The binder covers a surface made of a short strand, the loop after it, a helical patch of acidic and hydrophobic side chains, and the C-terminal stretch of its target, a bacterial 2-amino-4-hydroxy-6-hydroxymethyldihydropteridine diphosphokinase. The binder is a nanobody (VHH), numbered sequentially rather than by an antibody scheme. All structures and binding effects described here are predicted by computation, not measured at the bench.

Target sequence: MIILKNNVYLSLGSNIGNSINILNSAIHNLNVNKNCKVNKISSFYDSEPIGFINQKNFVNCAIKIATNLSPIKLLDLLKIIELNHGRKKNKKKNMPRILDIDIIFFNNLIMNSKNLIIPHPEYFKRRFVLEPLLEISSQKKCPNHGIPLINKLNKCKNQKITIINS

Starting nanobody: QVQLVESGGGLVQPGGRLRLSCAASGFTSDILRMQWYRQSPGTERELVAAIALATESTDYGDSVKGRFTISRDNAKTTVYLEMNSLKPEDTATYYCSARGPLDNYWGRGTQVTVSS

A model of the two together, with the target as the first chain:
Amino acid sequence: MIILKNNVYLSLGSNIGNSINILNSAIHNLNVNKNCKVNKISSFYDSEPIGFINQKNFVNCAIKIATNLSPIKLLDLLKIIELNHGRKKNKKKNMPRILDIDIIFFNNLIMNSKNLIIPHPEYFKRRFVLEPLLEISSQKKCPNHGIPLINKLNKCKNQKITIINS
Amino acid sequence: QVQLVESGGGLVQPGGRLRLSCAASGFTSDILRMQWYRQSPGTERELVAAIALATESTDYGDSVKGRFTISRDNAKTTVYLEMNSLKPEDTATYYCSARGPLDNYWGRGTQVTVSS
């Protein structure tokens, strides 16, 4: 019997192609992997891109998974899933993405390595991360500082986001 | 298991007001978001209002923004839709919906008719 000890929150986004189907496909790939189980899926949200760029709006969600993978092994799995949905290594930052998956929380771990920072370094500034995350999260506070996540969400309410009618 | 019971529908004149209620029963800690949808015969179901229970963030359909308000009570998982300045085009069956961690739940609906 495999025991999936780690609770992990992921943020998913897409703004090229049929974004809802792409997000659902990524979620399915995680759930059928023997080392992962999807326990919660947020609503999907339509959000404006950050900055002043000519991009389509993103479709975003958050999920909670259980996994026995280490943070680095999970990152490797997530990169494979992104590649299978057409991500190329040579894309510029802030360009449209078929699929983007970020690790937001991994248990209460605080980690800062060259390839992975947990909690994700920008999550608290982005309503498209915080709104779906807080919809599903039992984690109500920042692991490092104890600041309530709702306080961070309230500071980014000017960022437009709408629930996608499902 | 969650059950959703809508109430408060009825017949009202244009310009009038109604308050819809949705009482959730079962274990409410598993409800992430509550929503009101409406549907007229021959149309697709449309979102009217939504509230995330953890954040109390709200969202509204464009046709009702400024006239309708979604809220919840502090003690129970009961959600309200305050409808003001009602118009004939607001006539529809109104459905309460709740999103759980992996599933969505729907009530049976309550009829709102706006007619002189």
């Amino acid at each position: 019997m495999i025991i999936l000890k780690n609770n992990v929150y992921l943020s998913l986004g897409s703004n090229i192609g049929n974004s809802i189907n792409i997000l659902n496909s990524a979620i399915h790939n995680l759930n059928v992997n023997k080392n992962c189980k999807v326990n919660k899926i947020s609503s999907f949200y339509d959000s404006e891109p950050i900055g002043f760029i000519n991009q389509k709006n993103f479709v975003n969600c958050a999920i909670k998974i259980a996994t026995n993978l280490s943070p680095i092994k999970l990152l490797d799995l997530l990169k494979i899933i992104e590649l299978n949905h057409g991500r190329k290594k040579n894309k510029k930052k802030n360009m449209p993405r078929i699929l983007d998956i970020d690790i937001i929380f991994f248990n209460n771990l605080i980690m800062n390595s060259k390839n992975l920072i947990i909690p994700h370094p920008e999550y608290f500034k982005r309503r498209f991360v915080l709104e779906p995350l807080l919809e599903i999260s039992s984690q109500k506070k920042c692991p490092n500082h104890g600041i309530p996540l709702i306080n961070k969400l309230n500071k980014c309410k000017n960022q437009k986001i709408t629930i996608i009618n499902s | 298991q969650v059950q959703l019971v809508e109430s408060g529908g009825g017949l009202v004149q244009p310009g009038g007001r109604l308050r819809l209620s949705c009482a959730a029963s079962g274990f409410t800690s598993d409800i992430l978001r509550m929503q009101w949808y409406r549907q007229s015969p021959g149309t697709e179901r449309e979102l009217v209002a939504a509230i995330a229970l953890a954040t109390e963030s709200t969202d509204y359909g464009d046709s009702v923004k400024g006239r309708f308000t979604i809220s919840r009570d502090n003690a129970k998982t009961t959600v309200y839709l305050e409808m003001n300045s009602l118009k004939p085009e607001d006539t529809a069956t109104y459905y309460c919906s709740a999103r759980g961690p992996l599933d969505n739940y729907w009530g049976r609906g309550t009829q709102v008719t706006v007619s002189s």

At the start, the binder's CDR3 lies along target residues N39 to S43, CDR1 reaches Y45, E135 and I136, and CDR2 extends from the helical patch to T162 and I163. Framework residues meet target N165. Each step makes one or more replacements in the parent, the best design so far, and is judged against it.

Step 1 combines T55→S, S57→T and L102→S, and the predicted effect is negative. In the parent, T55 rests against target L134, I150 and L153, S57 hydrogen-bonds to target E131, and L102 lies on target N39, K40 and I41. The variant cannot be placed reliably. Lost nonpolar surface is a plausible cause, but no replacement is isolated.

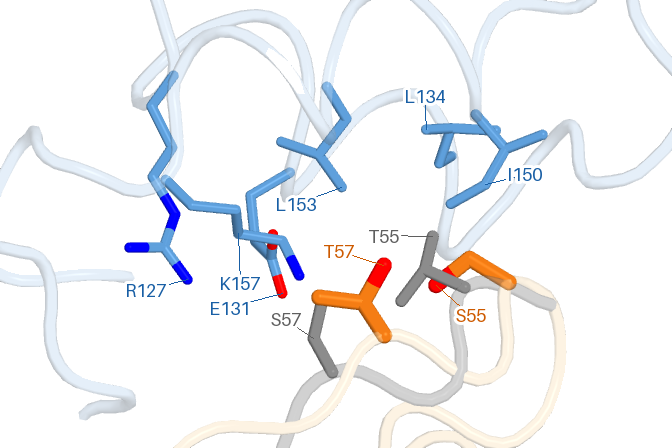
T55→S and S57→T near target E131, L134, I150 and L153, with old side chains gray, new ones orange and target residues blue. Dashes in these pictures mark polar contacts in a single prediction; the text goes by what most predictions agree on, which may be fewer bonds.

Step 2, N104→P, is expected to hurt. This CDR3 asparagine only grazes target S166, so its contacts do not explain why the variant lacks a dependable pose. Proline may restrict the loop's backbone unfavorably.

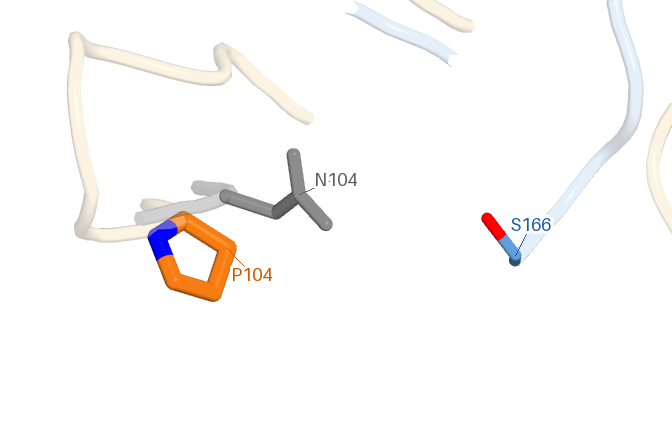
N104→P beside target S166.

In step 3, R33→S, S57→L and R99→S are together predicted to be damaging. The parent's R33 forms a salt bridge with target E135 and hydrogen bonds with S43 and Y45, while its R99 bonds to the target backbone at I41 and S42. Serines probably cannot reach these partners, and leucine cannot keep the bond to target E131. The variant's placement is uncertain, as is each replacement's share of the loss.

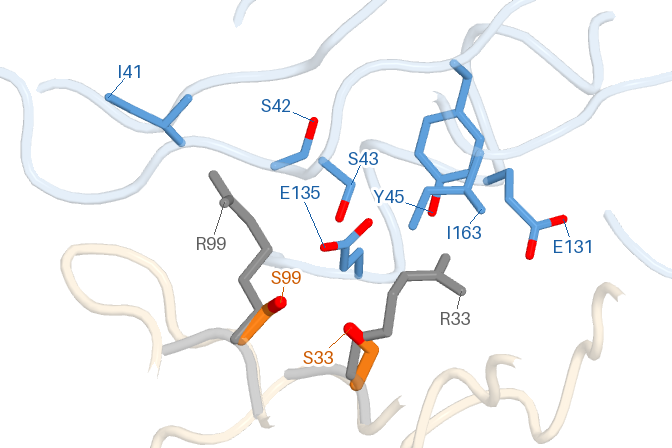
R33→S and R99→S, overlaid on the parent's pose, near target I41, S42, Y45 and E135.

Step 4 makes A54→G in CDR2 and is predicted to be strongly advantageous. Alanine brushes target L134, and glycine has similarly faint contact with S138. Binder Y37 loses its hydrogen bond to target N165, and binder T55 its contact with L153. The contacts therefore do not account for the gain; glycine may let the loop adopt a more comfortable backbone shape. This variant becomes the parent.

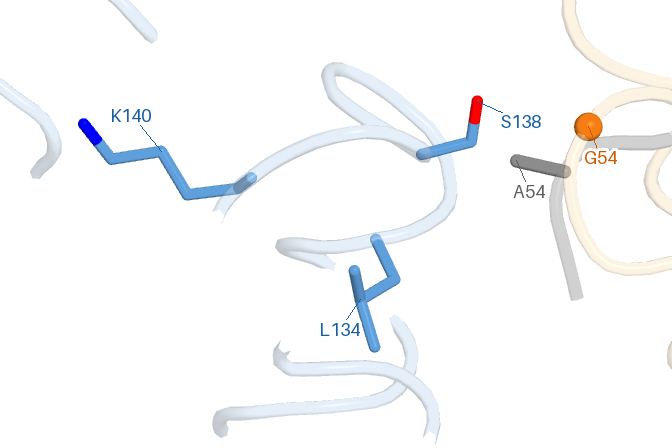
A54→G near target L134, S138 and K140.

For step 5, S57→D, the predicted effect is strongly negative. The parent's serine hydrogen-bonds to target E131 and K157, whereas the variant finds no convincing orientation. Repulsion between aspartate and E131 is a likely reason, despite the nearby lysine.

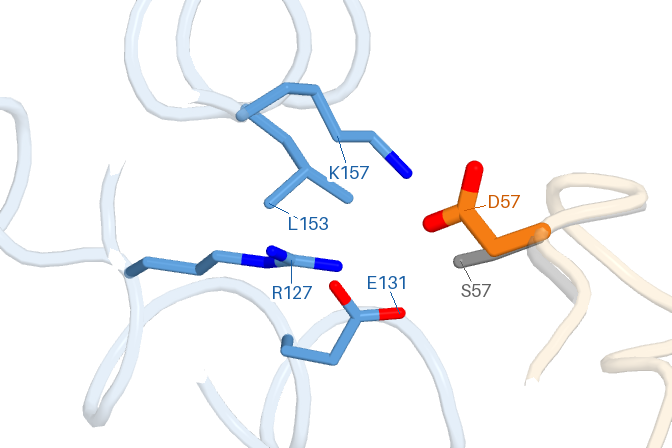
S57→D, overlaid on the parent's pose, near target R127, E131 and K157.

Step 6 introduces R33→K, which is expected to hurt. Lysine keeps the hydrogen bond to target Y45, the salt bridge with E135 and the packing against I163. The differences lie elsewhere: binder T55 trades target L134 for S138, and binder D59 loses its bond to the I163 backbone. Even a replacement that preserves charge may thus shift how the neighboring loop sits.

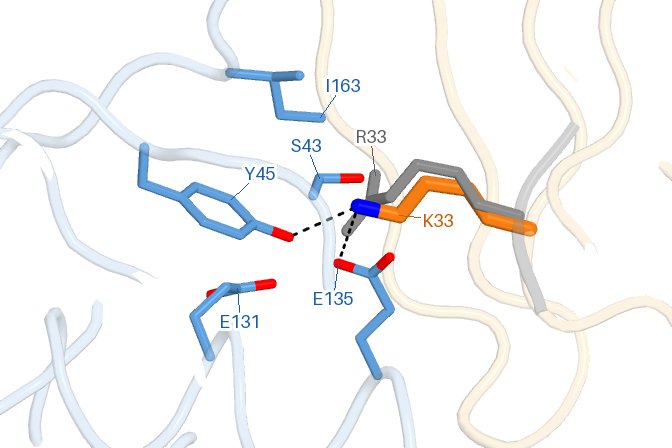
R33→K with target Y45, E135 and I163.

R33→Y, in step 7, is predicted to be severely damaging. No trustworthy complex emerges. Tyrosine cannot form the salt bridge with target E135, and its rigid ring probably fits poorly where arginine reaches between that residue, Y45 and I163.

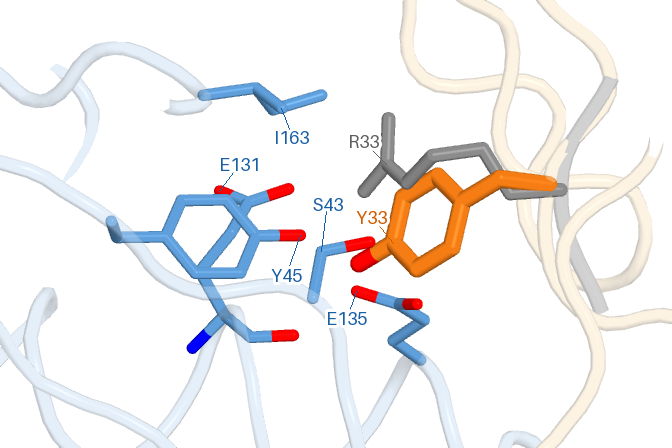
R33→Y, overlaid on the parent's pose, near target Y45, E135 and I163.

Step 8, R99→W, is expected to hurt greatly. The parent's arginine bonds to the backbone of target I41 and S42 and pairs with E135. The variant's pose is unresolved, but a bulky, neutral indole seems ill suited to this polar site.

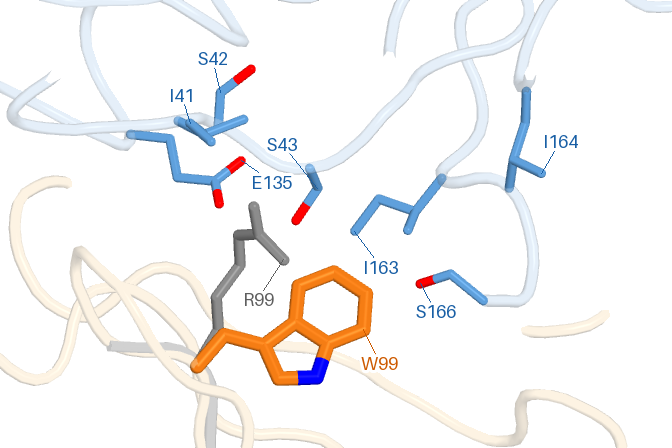
R99→W, overlaid on the parent's pose, near target I41, S42, S43 and E135.

Step 9 joins L32→Y, G54→S and T55→I, with a strongly negative predicted effect. In the parent, L32 leans on target I136, G54 skims S138, and T55 meets L134 and I150. All three side chains grow, so crowding could explain the lack of a reliable pose, though none can be singled out.

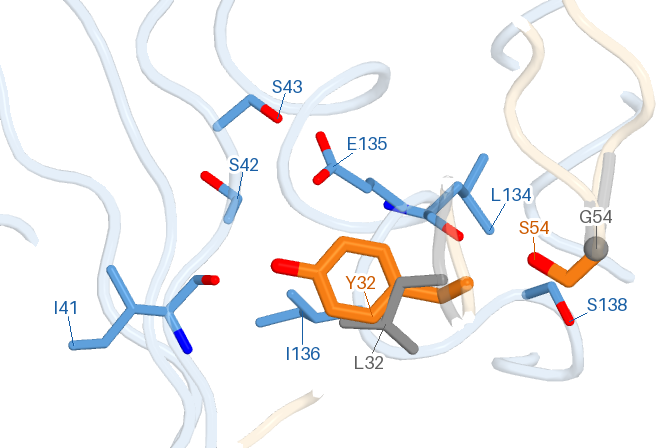
L32→Y and G54→S, overlaid on the parent's pose, near target L134, I136 and S138.

In step 10, R99→K is expected to help. Lysine retains the hydrogen bond to the backbone of target I41 and the packing against S42 and S43, but gives up the bond to S42 and the salt bridge with E135. These losses do not explain an improvement; the slimmer cation may simply fit more easily. K99 joins G54 in the new parent.

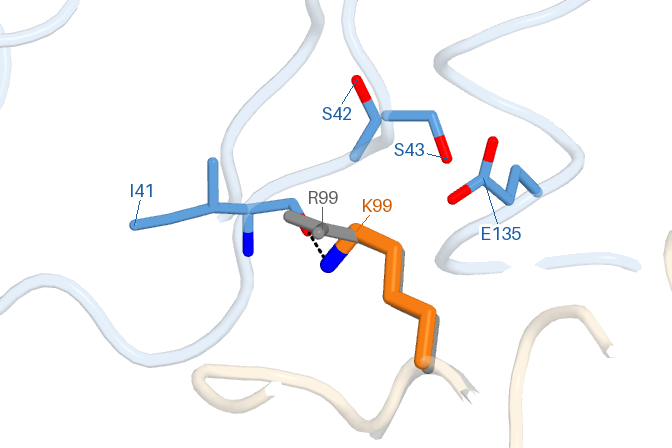
R99→K with target I41, S42, S43 and E135.

Step 11 makes S57→A, and the predicted effect is negative. Without the hydroxyl, the hydrogen bonds to target E131 and K157 disappear, leaving only marginal contact with E131. This suggests that the site rewards a polar partner.

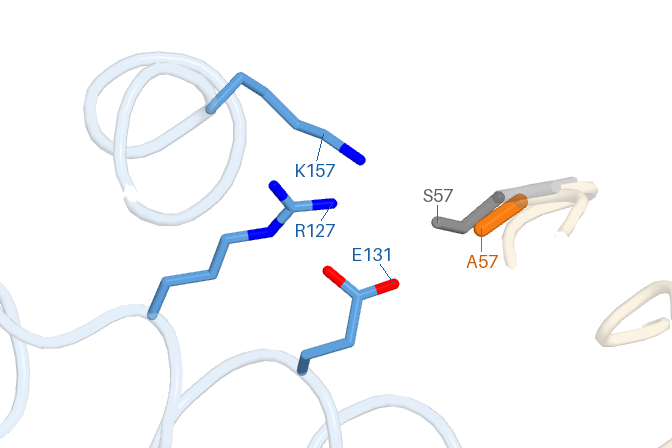
S57→A near target R127, E131 and K157.

L102→T, in step 12, is predicted to be damaging. Leucine covers the target strand from V38 to I41, which threonine hardly reaches. Binder R33 gains packing against target E135, but this apparently does not compensate for the shorter, more polar side chain.

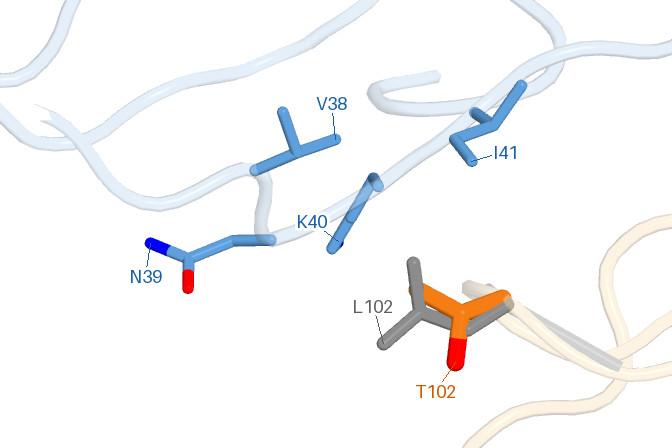
L102→T along target V38, N39, K40 and I41.

Step 13 combines A52→T, S57→R and T58→I, and the predicted effect is positive. T52 settles against target E135, where alanine had no lasting contact. R57 exchanges serine's hydrogen bonds for a salt bridge with target E131, a bond to the I161 backbone and packing against E131 and I163, although it approaches the like-charged target R127. Position 58 makes no steady contact before or after. Elsewhere, binder K99 pairs with target E135 and binder L47 meets N165, while binder D59 loses its bond to the I163 backbone. The gain belongs to the set, and all three replacements pass into the new parent.

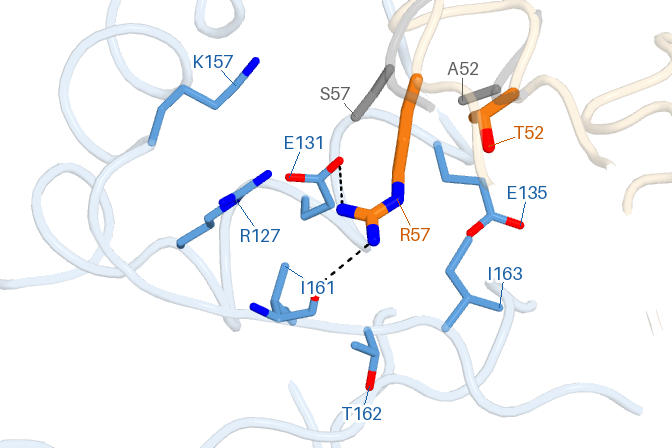
S57→R and A52→T with target R127, E131, E135, I161 and I163.

Step 14, L102→F, is predicted to be highly damaging. Phenylalanine still lies on target N39 and I41, gaining V38 and losing K40. So modest a change in contacts does not explain the size of the loss; the flat ring may match the strand less well than branched leucine.

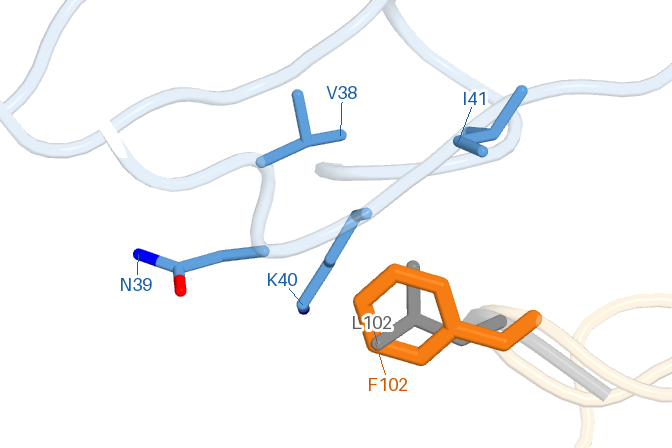
L102→F along target V38, N39, K40 and I41.

In step 15, R57→I is expected to hurt. Isoleucine touches target E131 and L153 but offers neither the salt bridge nor the bond to the I161 backbone. Binder R33 gains a salt bridge with target E135 and binder D59 meets I163, yet D59 also nears the like-charged E131, and binder L47 leaves N165. The comparison suggests that arginine's polar interactions are worth more than packing alone.

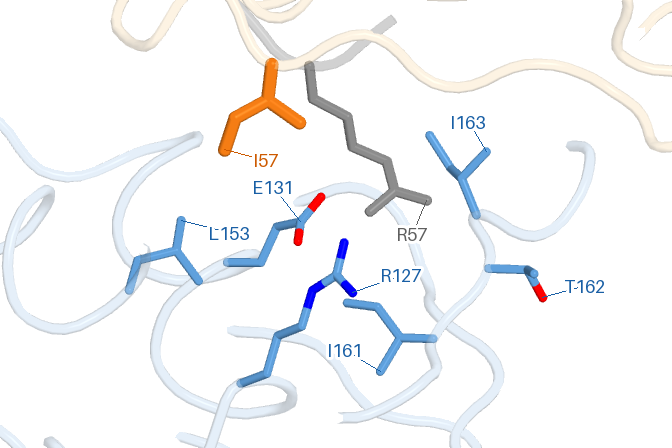
R57→I near target E131, L153, I161 and I163.

Step 16 introduces S29→D, which is predicted to be tolerated, with essentially no change. Neither side chain at this CDR1 position engages the target consistently. The parent is retained.

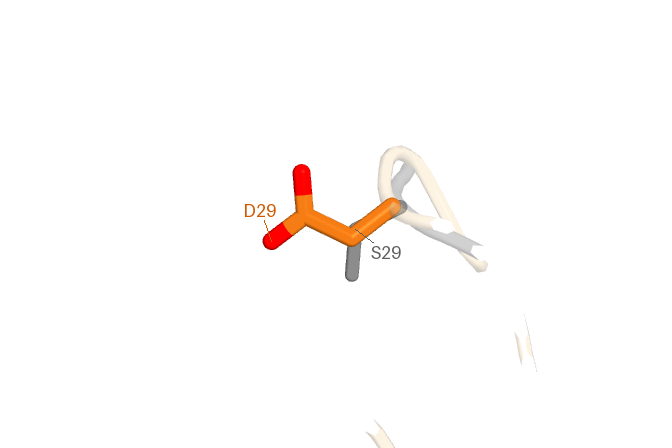
S29→D, with no target residue close enough to be drawn.

For step 17, T55→K, R57→F and L102→A, the predicted effect is strongly negative. The variant has no well-defined pose. Lysine would bring charge to target L134, I150 and L153, phenylalanine cannot pair with E131, and alanine would cover less of the strand. Any of these could contribute.

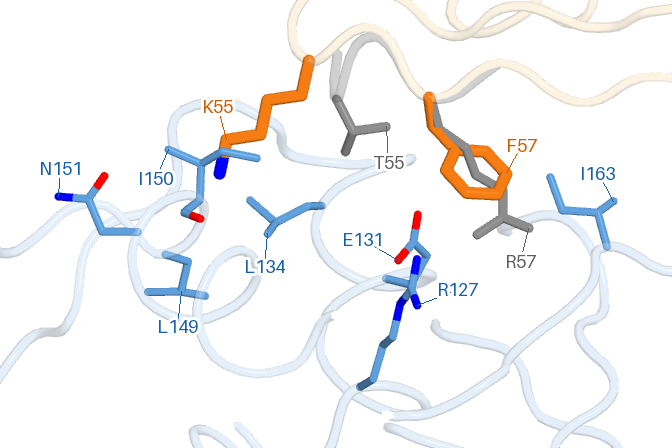
R57→F and T55→K, overlaid on the parent's pose, near target E131, L134, I150 and I163.

Step 18, P101→G, has a neutral predicted effect. Proline's packing against target K40 is lost, as is the contact of binder T55 with target I150, but the backbone-to-backbone hydrogen bond with target I41 survives. The main chain may matter more here than the ring. The parent keeps its proline.

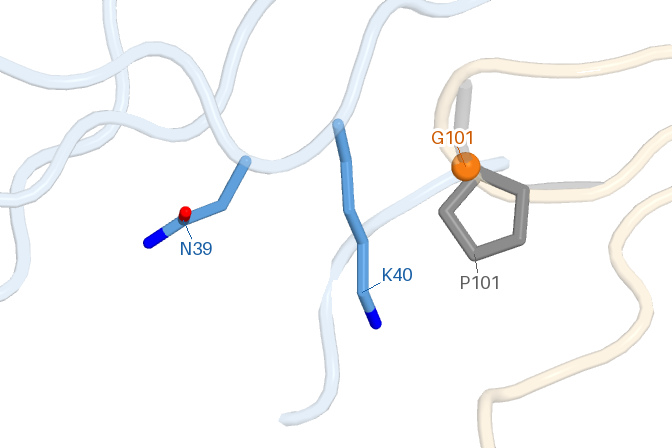
P101→G beside target N39 and K40.

The best design is that of step 13, carrying A52→T, A54→G, S57→R, T58→I and R99→K. Together these are predicted to be strongly advantageous over the start, and the interface is modelled with confidence.

Final nanobody: QVQLVESGGGLVQPGGRLRLSCAASGFTSDILRMQWYRQSPGTERELVAAITLGTERIDYGDSVKGRFTISRDNAKTTVYLEMNSLKPEDTATYYCSAKGPLDNYWGRGTQVTVSS

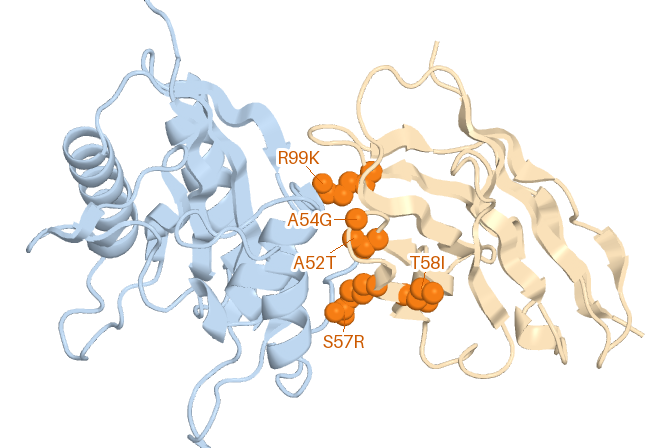
The final complex, with the target pale blue, the binder pale orange and side chains that differ from the start shown as orange spheres.

Against this target, the predictions favor long, positively charged side chains around the acidic E131 and E135, with the choice of cation depending on position. Binder position 57 suits arginine, which reaches target E131 and the I161 backbone. Position 99 suits lysine, between the target's I41 backbone and E135. Position 33 prefers arginine to lysine or tyrosine, although its only steady contact in the final model is with target I163.

Along the target strand, the predictions favor leucine at binder position 102 over both threonine and phenylalanine, beside a backbone hydrogen bond from position 101 that proline or glycine can supply. Glycine is strongly preferred to alanine at 54, perhaps for loop shape. Binder L32 on target I136, T52 on E135, and T55 on L134, I150 and L153 add packing, though none is tested alone, and framework Y37 and L47 hold the target's C-terminus. The predictions argue against aromatic residues at 33, 99 or 102, an acidic or purely nonpolar side chain at 57, and proline at 104.